# Recognizing a strand edge and its flanks on FadM

A β-strand edge offers backbone hydrogen bonds that almost any sequence could make, so a selective partner must also complement the side chains around it. At this site on the long-chain acyl-CoA thioesterase FadM, those side chains mix aliphatic, aromatic and charged groups. A binder has to cover the nonpolar ones without burying charges unpaired.

Target sequence: MPFRTEIKVRGYHLDLYGHVNNARYLEFLEEARWGMMESHGDLPWFMQQRYALVVSRIDINYRRPATMGDVIVVETEMARLEERACIVAQRIVRADNGKVVAEAEVTIAVVHPQTPGALAMTGEIADRFNALAQAAQA

Starting minibinder, 66 residues: GEDILGIEFEVVIRDSDFDSDFGRYYRRSANSRELRAYIRRKRRLIRILANYNWDDISEEFILSLL

Here is the predicted structure of the unmutated complex.
Amino acid sequence: MPFRTEIKVRGYHLDLYGHVNNARYLEFLEEARWGMMESHGDLPWFMQQRYALVVSRIDINYRRPATMGDVIVVETEMARLEERACIVAQRIVRADNGKVVAEAEVTIAVVHPQTPGALAMTGEIADRFNALAQAAQA
Amino acid sequence: GEDILGIEFEVVIRDSDFDSDFGRYYRRSANSRELRAYIRRKRRLIRILANYNWDDISEEFILSLL
Repeated sequence: MPFRTEIKVRGYHLDLYGHVNNARYLEFLEEARWGMMESHGDLPWFMQQRYALVVSRIDINYRRPATMGDVIVVETEMARLEERACIVAQRIVRADNGKVVAEAEVTIAVVHPQTPGALAMTGEIADRFNALAQAAQA
Repeated sequence: GEDILGIEFEVVIRDSDFDSDFGRYYRRSANSRELRAYIRRKRRLIRILANYNWDDISEEFILSLL
């Protein structure tokens, strides 16, 4: 099961047309990534190693609007590792009917102050992201 | 400063249903002021990380790039 983050849509989320602003969806995705990493990502270990987790890219498709009073769920899971990135898949659905509001792939790099560029996804770094993938399959 | 991280933040909006009535509404909001502000903020945070001594910035700020 993917990691799930529930959000109730409020007035301060809306644009002038009464729909959730596209930027708010990016913030909802960010909140959900925090939730997943806090619950299953071993953030204390990353902090101890002085690793920063940096989002470099969000590929997003906005499918349906959400409006005041809707309950939406952000589903988050580790999709795959690349040579120097983790790809996290995220989907926002309406809680009442399961219809997709938005879907995204998020590219995350790991960086360290003494190493230029993104670190390779190997060793203990890869182990932590692979554990996220295994948790989602369970 | 110089981007020693080699990381540039971008948002890429995929085209899947642009020909629907929702697609017209969606395209009108795709480059909104708020979306551009989100992108600028994330890019600024990356530049801070790239240009500051990490001993001089909080661990919470470093983690805020997730």

Every structure and binding outcome described here is computed rather than measured.

The starting binder pairs its strand with target S56, I58 and I60, while three helices and their loops cover the surroundings. Each trial applies several substitutions to the baseline, the best design so far, so explanations involving any single residue are inferences.

## Trial 1

With I4N, F22Y, Y26M and L63R, the design is expected to be a stronger binder and becomes the baseline. In the third helix, binder R63 keeps leucine's contact with target W34 and trades target M47 for a salt bridge to E38. In the first helix, M26 adds target N22 to its contact with Y62, while Y22 keeps phenylalanine's partners. N4 loses a backbone hydrogen bond to target G117. The new ion pair and methionine's flexible fit are both plausible contributors.

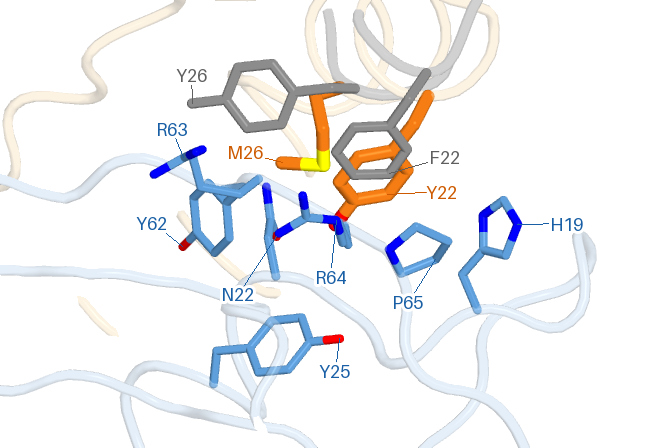
F22Y and Y26M near target N22, Y62 and P65, with old side chains gray, new ones orange and target residues blue. The close-ups each come from a single predicted structure, whose polar contacts are dashed; the discussion ignores those that don't recur across predictions.

## Trial 2

E10R, R14I, E34D and R63L leave predicted binding about the same, and the baseline stays. Salt bridges to target R57, D59 and E38 disappear, and binder R10 even places a positive charge beside target R57. Binder positions 10 and 14 keep their backbone hydrogen bonds, however, suggesting that strand pairing matters more than these ion pairs.

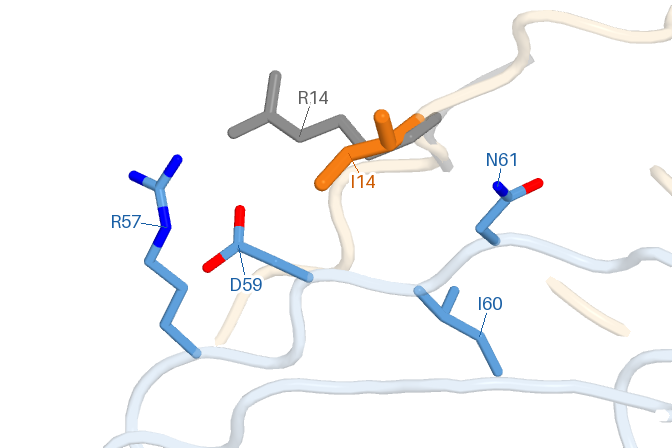
R14I beside target R57, D59, I60 and N61.

## Trial 3

I13V, M26Y, S29Q and R63M are expected to give a much weaker binder and are discarded. In the baseline, I13 and M26 lie against target Y62, S29 makes a backbone hydrogen bond with target N22, and binder R63 pairs with target E38. The variant cannot be placed reliably on FadM, so its contacts cannot explain the loss.

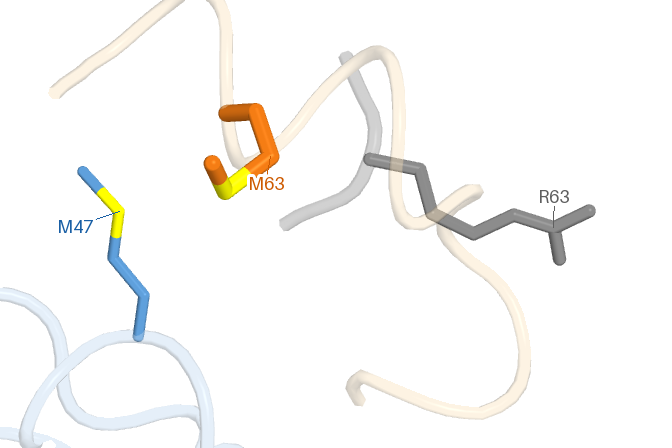
R63M with target M47, the old binder laid onto the new pose.

## Trial 4

After E8D, Y22F, D55E and I57Y, expected binding is essentially unchanged, as is the baseline. Binder Y57 gains contact with target M47, but E55 loses the salt bridge to target R50, F22 leaves target Y62, and W54 slips from target V111 and H112. These changes may cancel, or each may count for little.

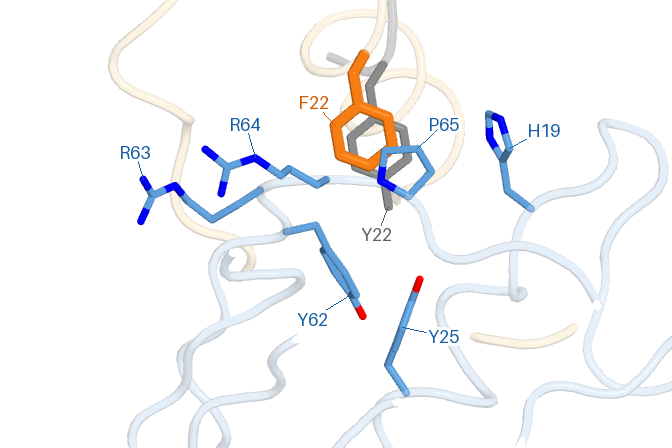
Y22F near target Y62, R63, R64 and P65.

## Trial 5

The variant with E10S, L35I, D55L and L66V is expected to be a weaker binder and is dropped. The binder's terminal L66 reaches target W34, M37 and L53, whereas the shorter valine reaches only L53 among these. Salt bridges to target R57 and R50 also go, but earlier trials tolerate each loss separately. An underfilled nonpolar patch is therefore the likelier cost, despite closer contact between I35 and target L26.

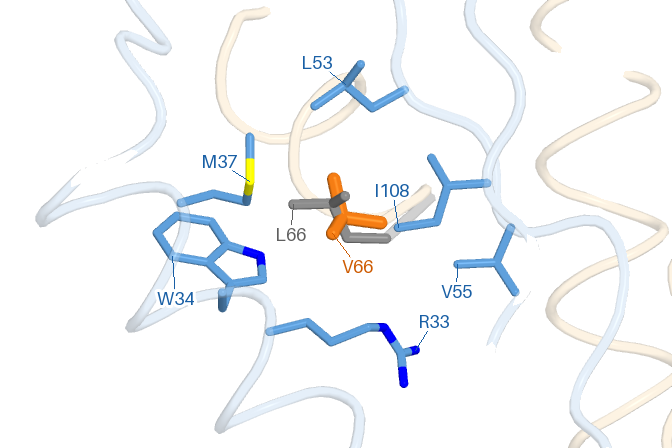
L66V among target R33, W34, M37 and L53.

## Trial 6

D17S, R28E, R63A and L65T make little difference to predicted binding and are not kept. Binder T65 preserves leucine's contact with target V54 and its backbone pairing with V55, adding a hydrogen bond to the target L53 backbone. A63 still touches target W34 without bridging to E38, again suggesting that this salt bridge is dispensable.

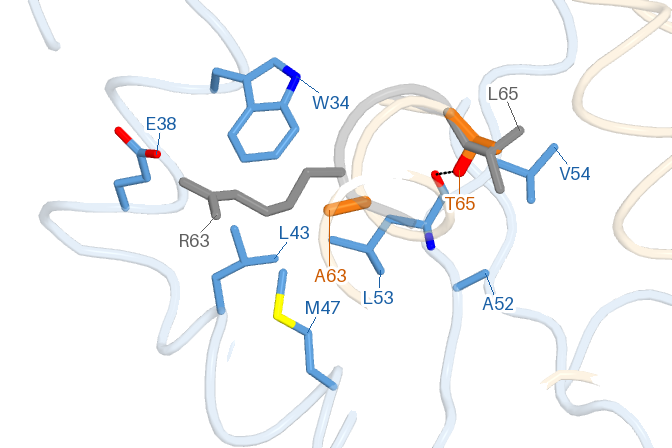
L65T and R63A near target W34, E38, L53 and V54.

## Trial 7

A weaker binder is expected from F9H, E10L, E59N and R63K, so the baseline stands. Binder F9 lies across target V55, S56 and I58, while the more polar histidine only grazes the strand. L10 keeps the backbone bond to target I58 but loses the one to S56, and K63 makes no salt bridge. Loosening at this end of the paired strands could account for the result.

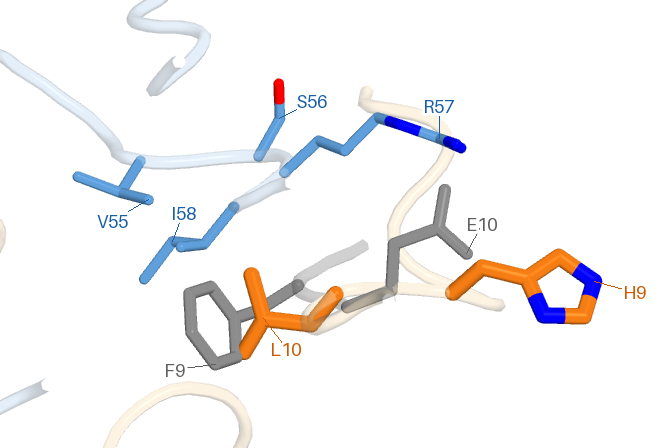
E10L and F9H along target V55, S56, R57 and I58.

## Trial 8

Y38Q, R41M, L65F and L66M together are expected to weaken binding and are set aside. Target E30 loses both a hydrogen bond from binder Y38 and a salt bridge from binder R41, as Q38 bonds to target E27 and the A23 backbone instead. F65 and M66 retain their predecessors' contacts, which makes the loss of partners for E30 the more evident explanation.

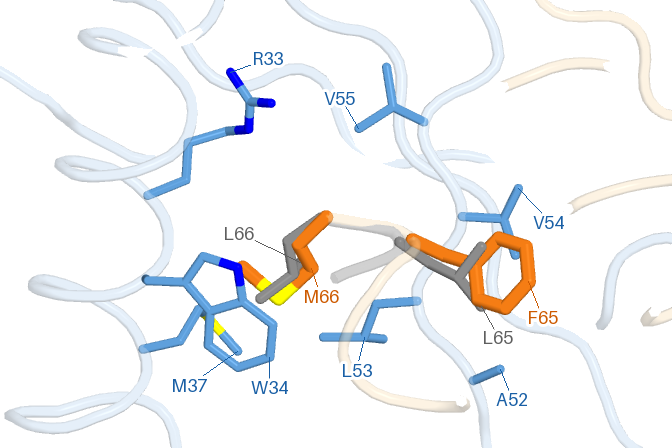
L66M and L65F against target W34, M37, L53 and V54.

## Trial 9

With F9G, E10N, R41N and L65R, the design is expected to be a far weaker binder and is rejected. No dependable arrangement of the complex emerges. Glycine removes the ring that covers target V55 and I58, arginine replaces a leucine resting on target V54, and the asparagines remove charges paired with target R57 and E30. Losing nonpolar cover along the strand is a reasonable but unproven cause.

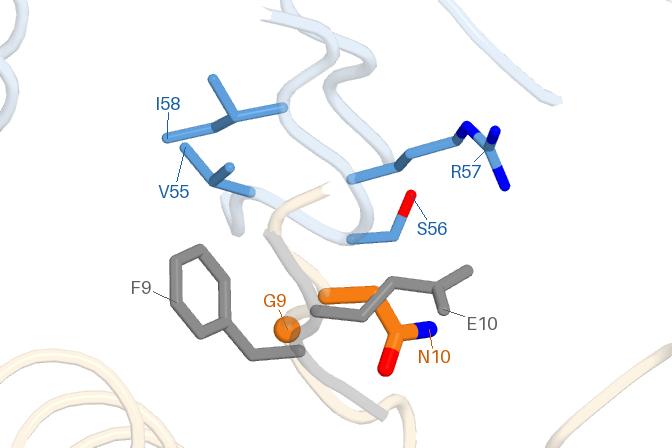
E10N and F9G with target V55, S56, R57 and I58.

## Trial 10

E8M, E34Y, Y38L and L49A yield a design predicted to bind more weakly, and the baseline remains. Binder Y34 gains hydrogen bonds to target R24 and E27, while A49 gives up only light contacts. L38 still covers target L26 but has no hydroxyl for E30, and binder R41 loses its bridge to that glutamate too. As in trial 8, the decline accompanies a less well partnered E30.

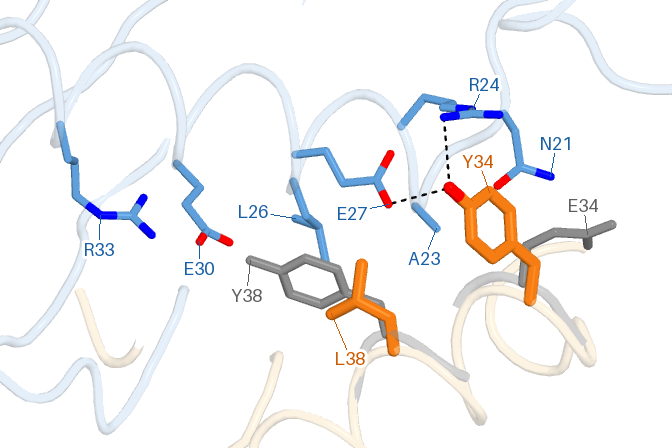
Y38L and E34Y facing target R24, L26, E27 and E30.

## Trial 11

The combination of V12F, S16Y, I46W and W54Y is expected to be a weaker binder and is not adopted. Binder Y54 retains target R50, A52 and P113 but loses V111 and H112, which the larger indole reaches. Trial 4 tolerates the same lost contacts, so they are an incomplete explanation. Y16 also loses serine's hydrogen bond to target N61, and the added bulk at binder positions 12 and 46 may disturb the fit.

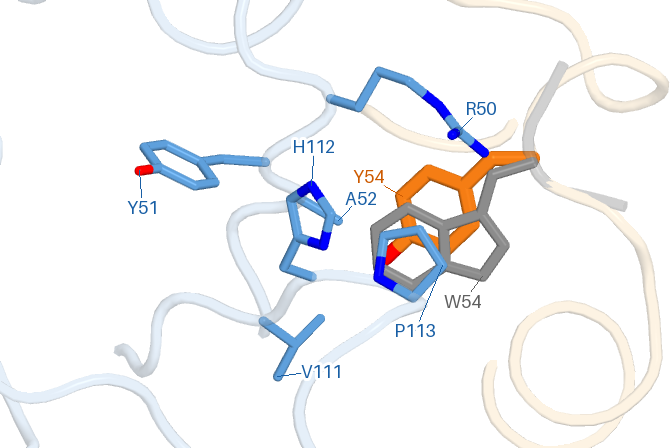
W54Y among target R50, A52, V111, H112 and P113.

## Trial 12

For F9W, Y22W, Y25S and R63D, the prediction is a much weaker binder, and none is retained. Binder Y25 hydrogen-bonds to target D15 and rests against Y17 and H19, all of which serine loses. Binder D63 puts an acid where arginine pairs with target E38, inviting repulsion. Both tryptophans keep their contacts, although binder R14 and S16 lose hold of target N61. Several costs may be accumulating.

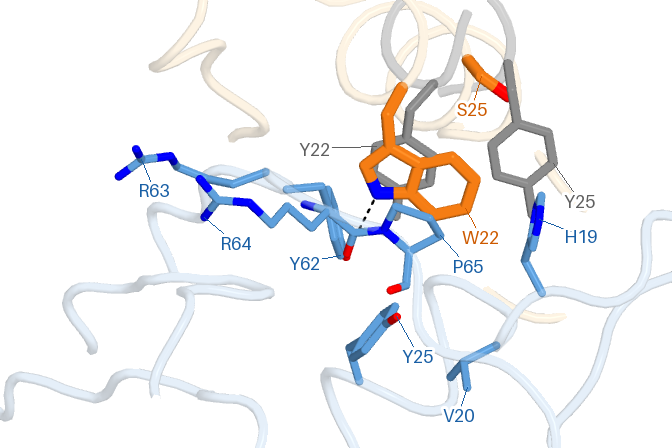
Y22W and Y25S near target H19, Y62, R64 and P65.

## Trial 13

D15V, S29Q, N51R and I62L are expected to give a stronger binder, and all four enter the baseline. The substituted residues change their contacts little: V15 brushes target N61 and Y62, Q29 and L62 keep their partners, and R51 has none. Yet binder R14 and S16 gain backbone hydrogen bonds to target Y62, even as R14 loses its salt bridge to target D59. Valine favors β structure far more than aspartate does and may help extend the pairing.

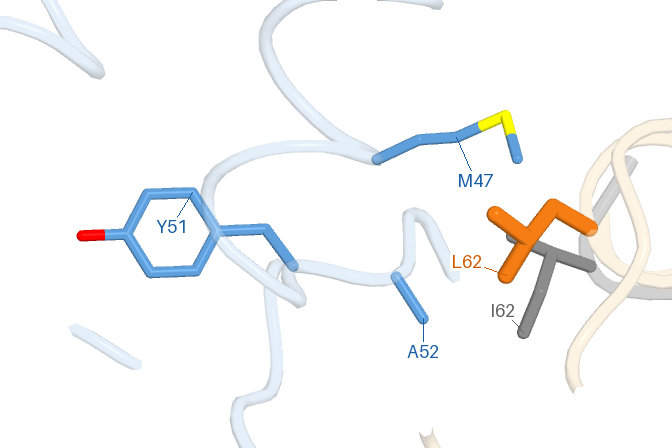
I62L beside target M47, Y51 and A52.

## Trial 14

L35I, E59L, L62F and R63L are predicted to bind about as well as the new baseline, which stays. All three substituted residues in the binder's third helix now touch target L43, and I35 adds target A23 and L26. The E38 salt bridge goes, as does binder L66's contact with target W34. Extra hydrophobic surface here brings no evident net benefit.

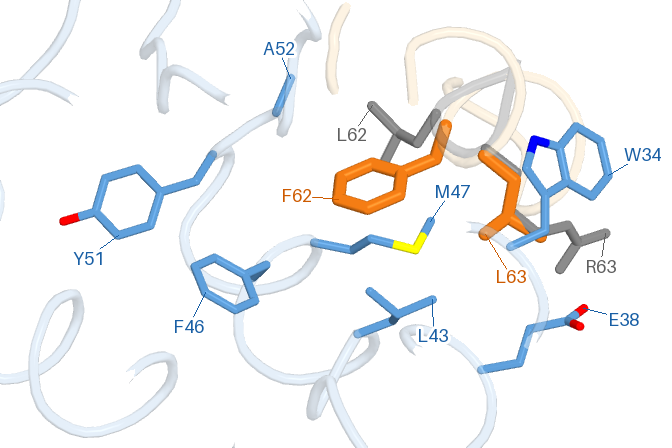
L62F and R63L near target W34, E38, L43 and M47.

## Trial 15

With V15L, Y25I, E34S and W54S, a weaker binder is expected, and the baseline holds. Binder W54 spans two target segments, R50 to A52 and V111 to P113. Serine manages only contact with P113 and a backbone hydrogen bond with R50, a probable cost. Binder I25 also loses target D15 and H19, and S16 loses its backbone pairing with target Y62.

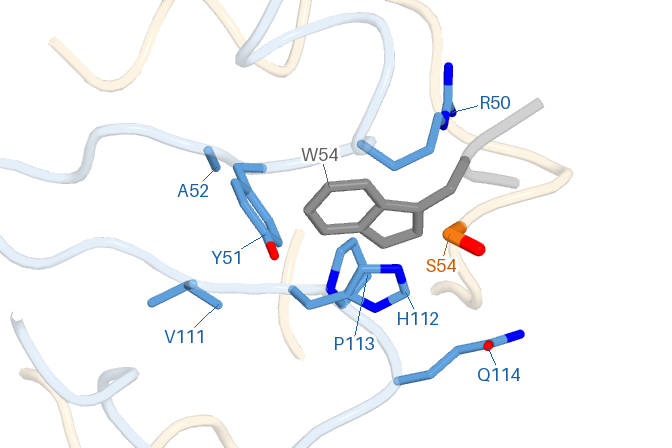
W54S among target R50, Y51, A52, V111 and P113.

## Trial 16

E10D, V11I, Y25N and Q29M leave expected binding level with the baseline and are not carried forward. Binder D10 keeps its backbone bonds without bridging to target R57, and N25 retains only target Y17. Meanwhile I11 adds target I58, and M29 adds target Y17. Either this packing compensates, or binder Y25 matters less than trial 12 might suggest.

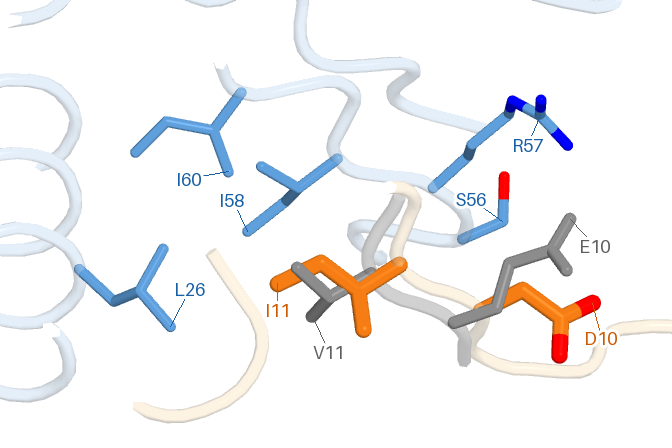
E10D and V11I beside target L26, S56, R57 and I58.

## Trial 17

The design with M26Y, A30S, L62I and R63L is expected to be a weaker binder and is dropped. Binder Y26 gains a hydrogen bond to the target R64 backbone but loses methionine's contact with target Y25. I62 keeps the same partners, S30 loses only a glancing contact, and R63L is tolerated in trials 2 and 14. M26Y also appears in trial 3, so a rigid ring may suit this position poorly.

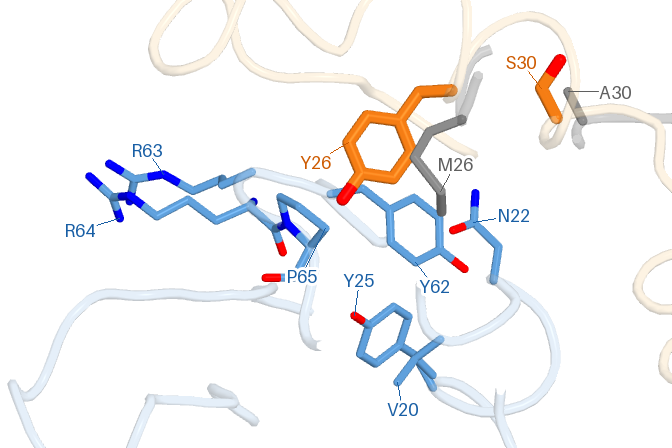
M26Y and A30S near target N22, Y25, Y62 and R64.

## Trial 18

V11A, R14L, Y22I and L35P are expected to make a far weaker binder and are rejected. The modelled placement is too uncertain to interpret. In the baseline, V11 touches target L26, R14 pairs with the target strand, Y22 covers target R64 and P65, and L35 meets target N22. Proline lacks a backbone NH and may disrupt the second helix, compounding the loss of side-chain bulk.

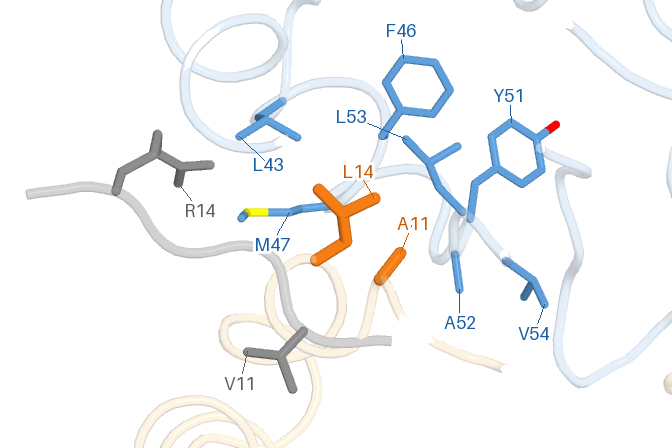
R14L and V11A with target L43, M47, A52 and V54, the old binder laid onto the new pose.

## Trial 19

Y25I, M26I, L62Y and S64R produce no clear change in predicted binding, and the baseline is kept. Binder I25 retains only target Y17, and I26 only target Y62. The new tyrosine adds target Y51, while binder R64 stays peripheral. Tolerance of Y25I here points toward the other substitutions, particularly W54S, as the cost in trial 15.

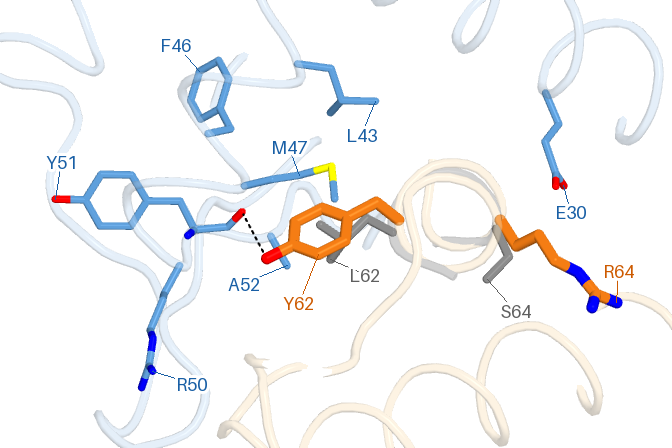
L62Y and S64R near target E30, M47, Y51 and A52.

## What the predictions favor

The best design comes from trial 13. It carries I4N, D15V, F22Y, Y26M, S29Q, N51R, I62L and L63R, has a confidently modelled interface, and is expected to be a stronger binder than the start.

Final sequence: GEDNLGIEFEVVIRVSDFDSDYGRYMRRQANSRELRAYIRRKRRLIRILARYNWDDISEEFLRSLL

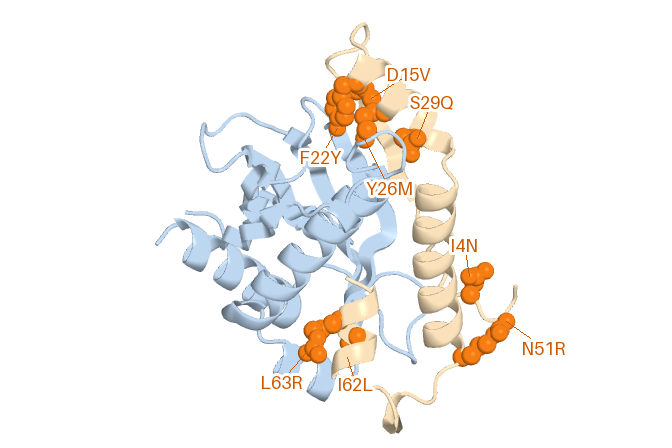
The final complex, with the target pale blue, the binder pale orange and side chains that differ from the start as orange spheres.

The predictions favor continuous backbone pairing between binder positions 10 to 16 and target S56 to Y62, with a strand-forming residue such as valine at binder position 15. Around it, they favor well-fitted nonpolar groups: F9 over target V55 and I58, M26 against target Y62, W54 between target R50 and P113, and L66 against target W34, M37 and L53. The best-supported polar feature is the pairing of binder Y38 and R41 with target E30. Each preference is inferred from grouped substitutions.

Salt bridges from binder positions 10, 14, 55 and 63 appear negotiable, as does the ring at 25, and more hydrophobic bulk on the third helix offers no predicted gain. The changes to avoid are those that replace F9, shrink W54 or L66, return tyrosine to binder position 26, strip target E30 of partners, or put proline in the second helix.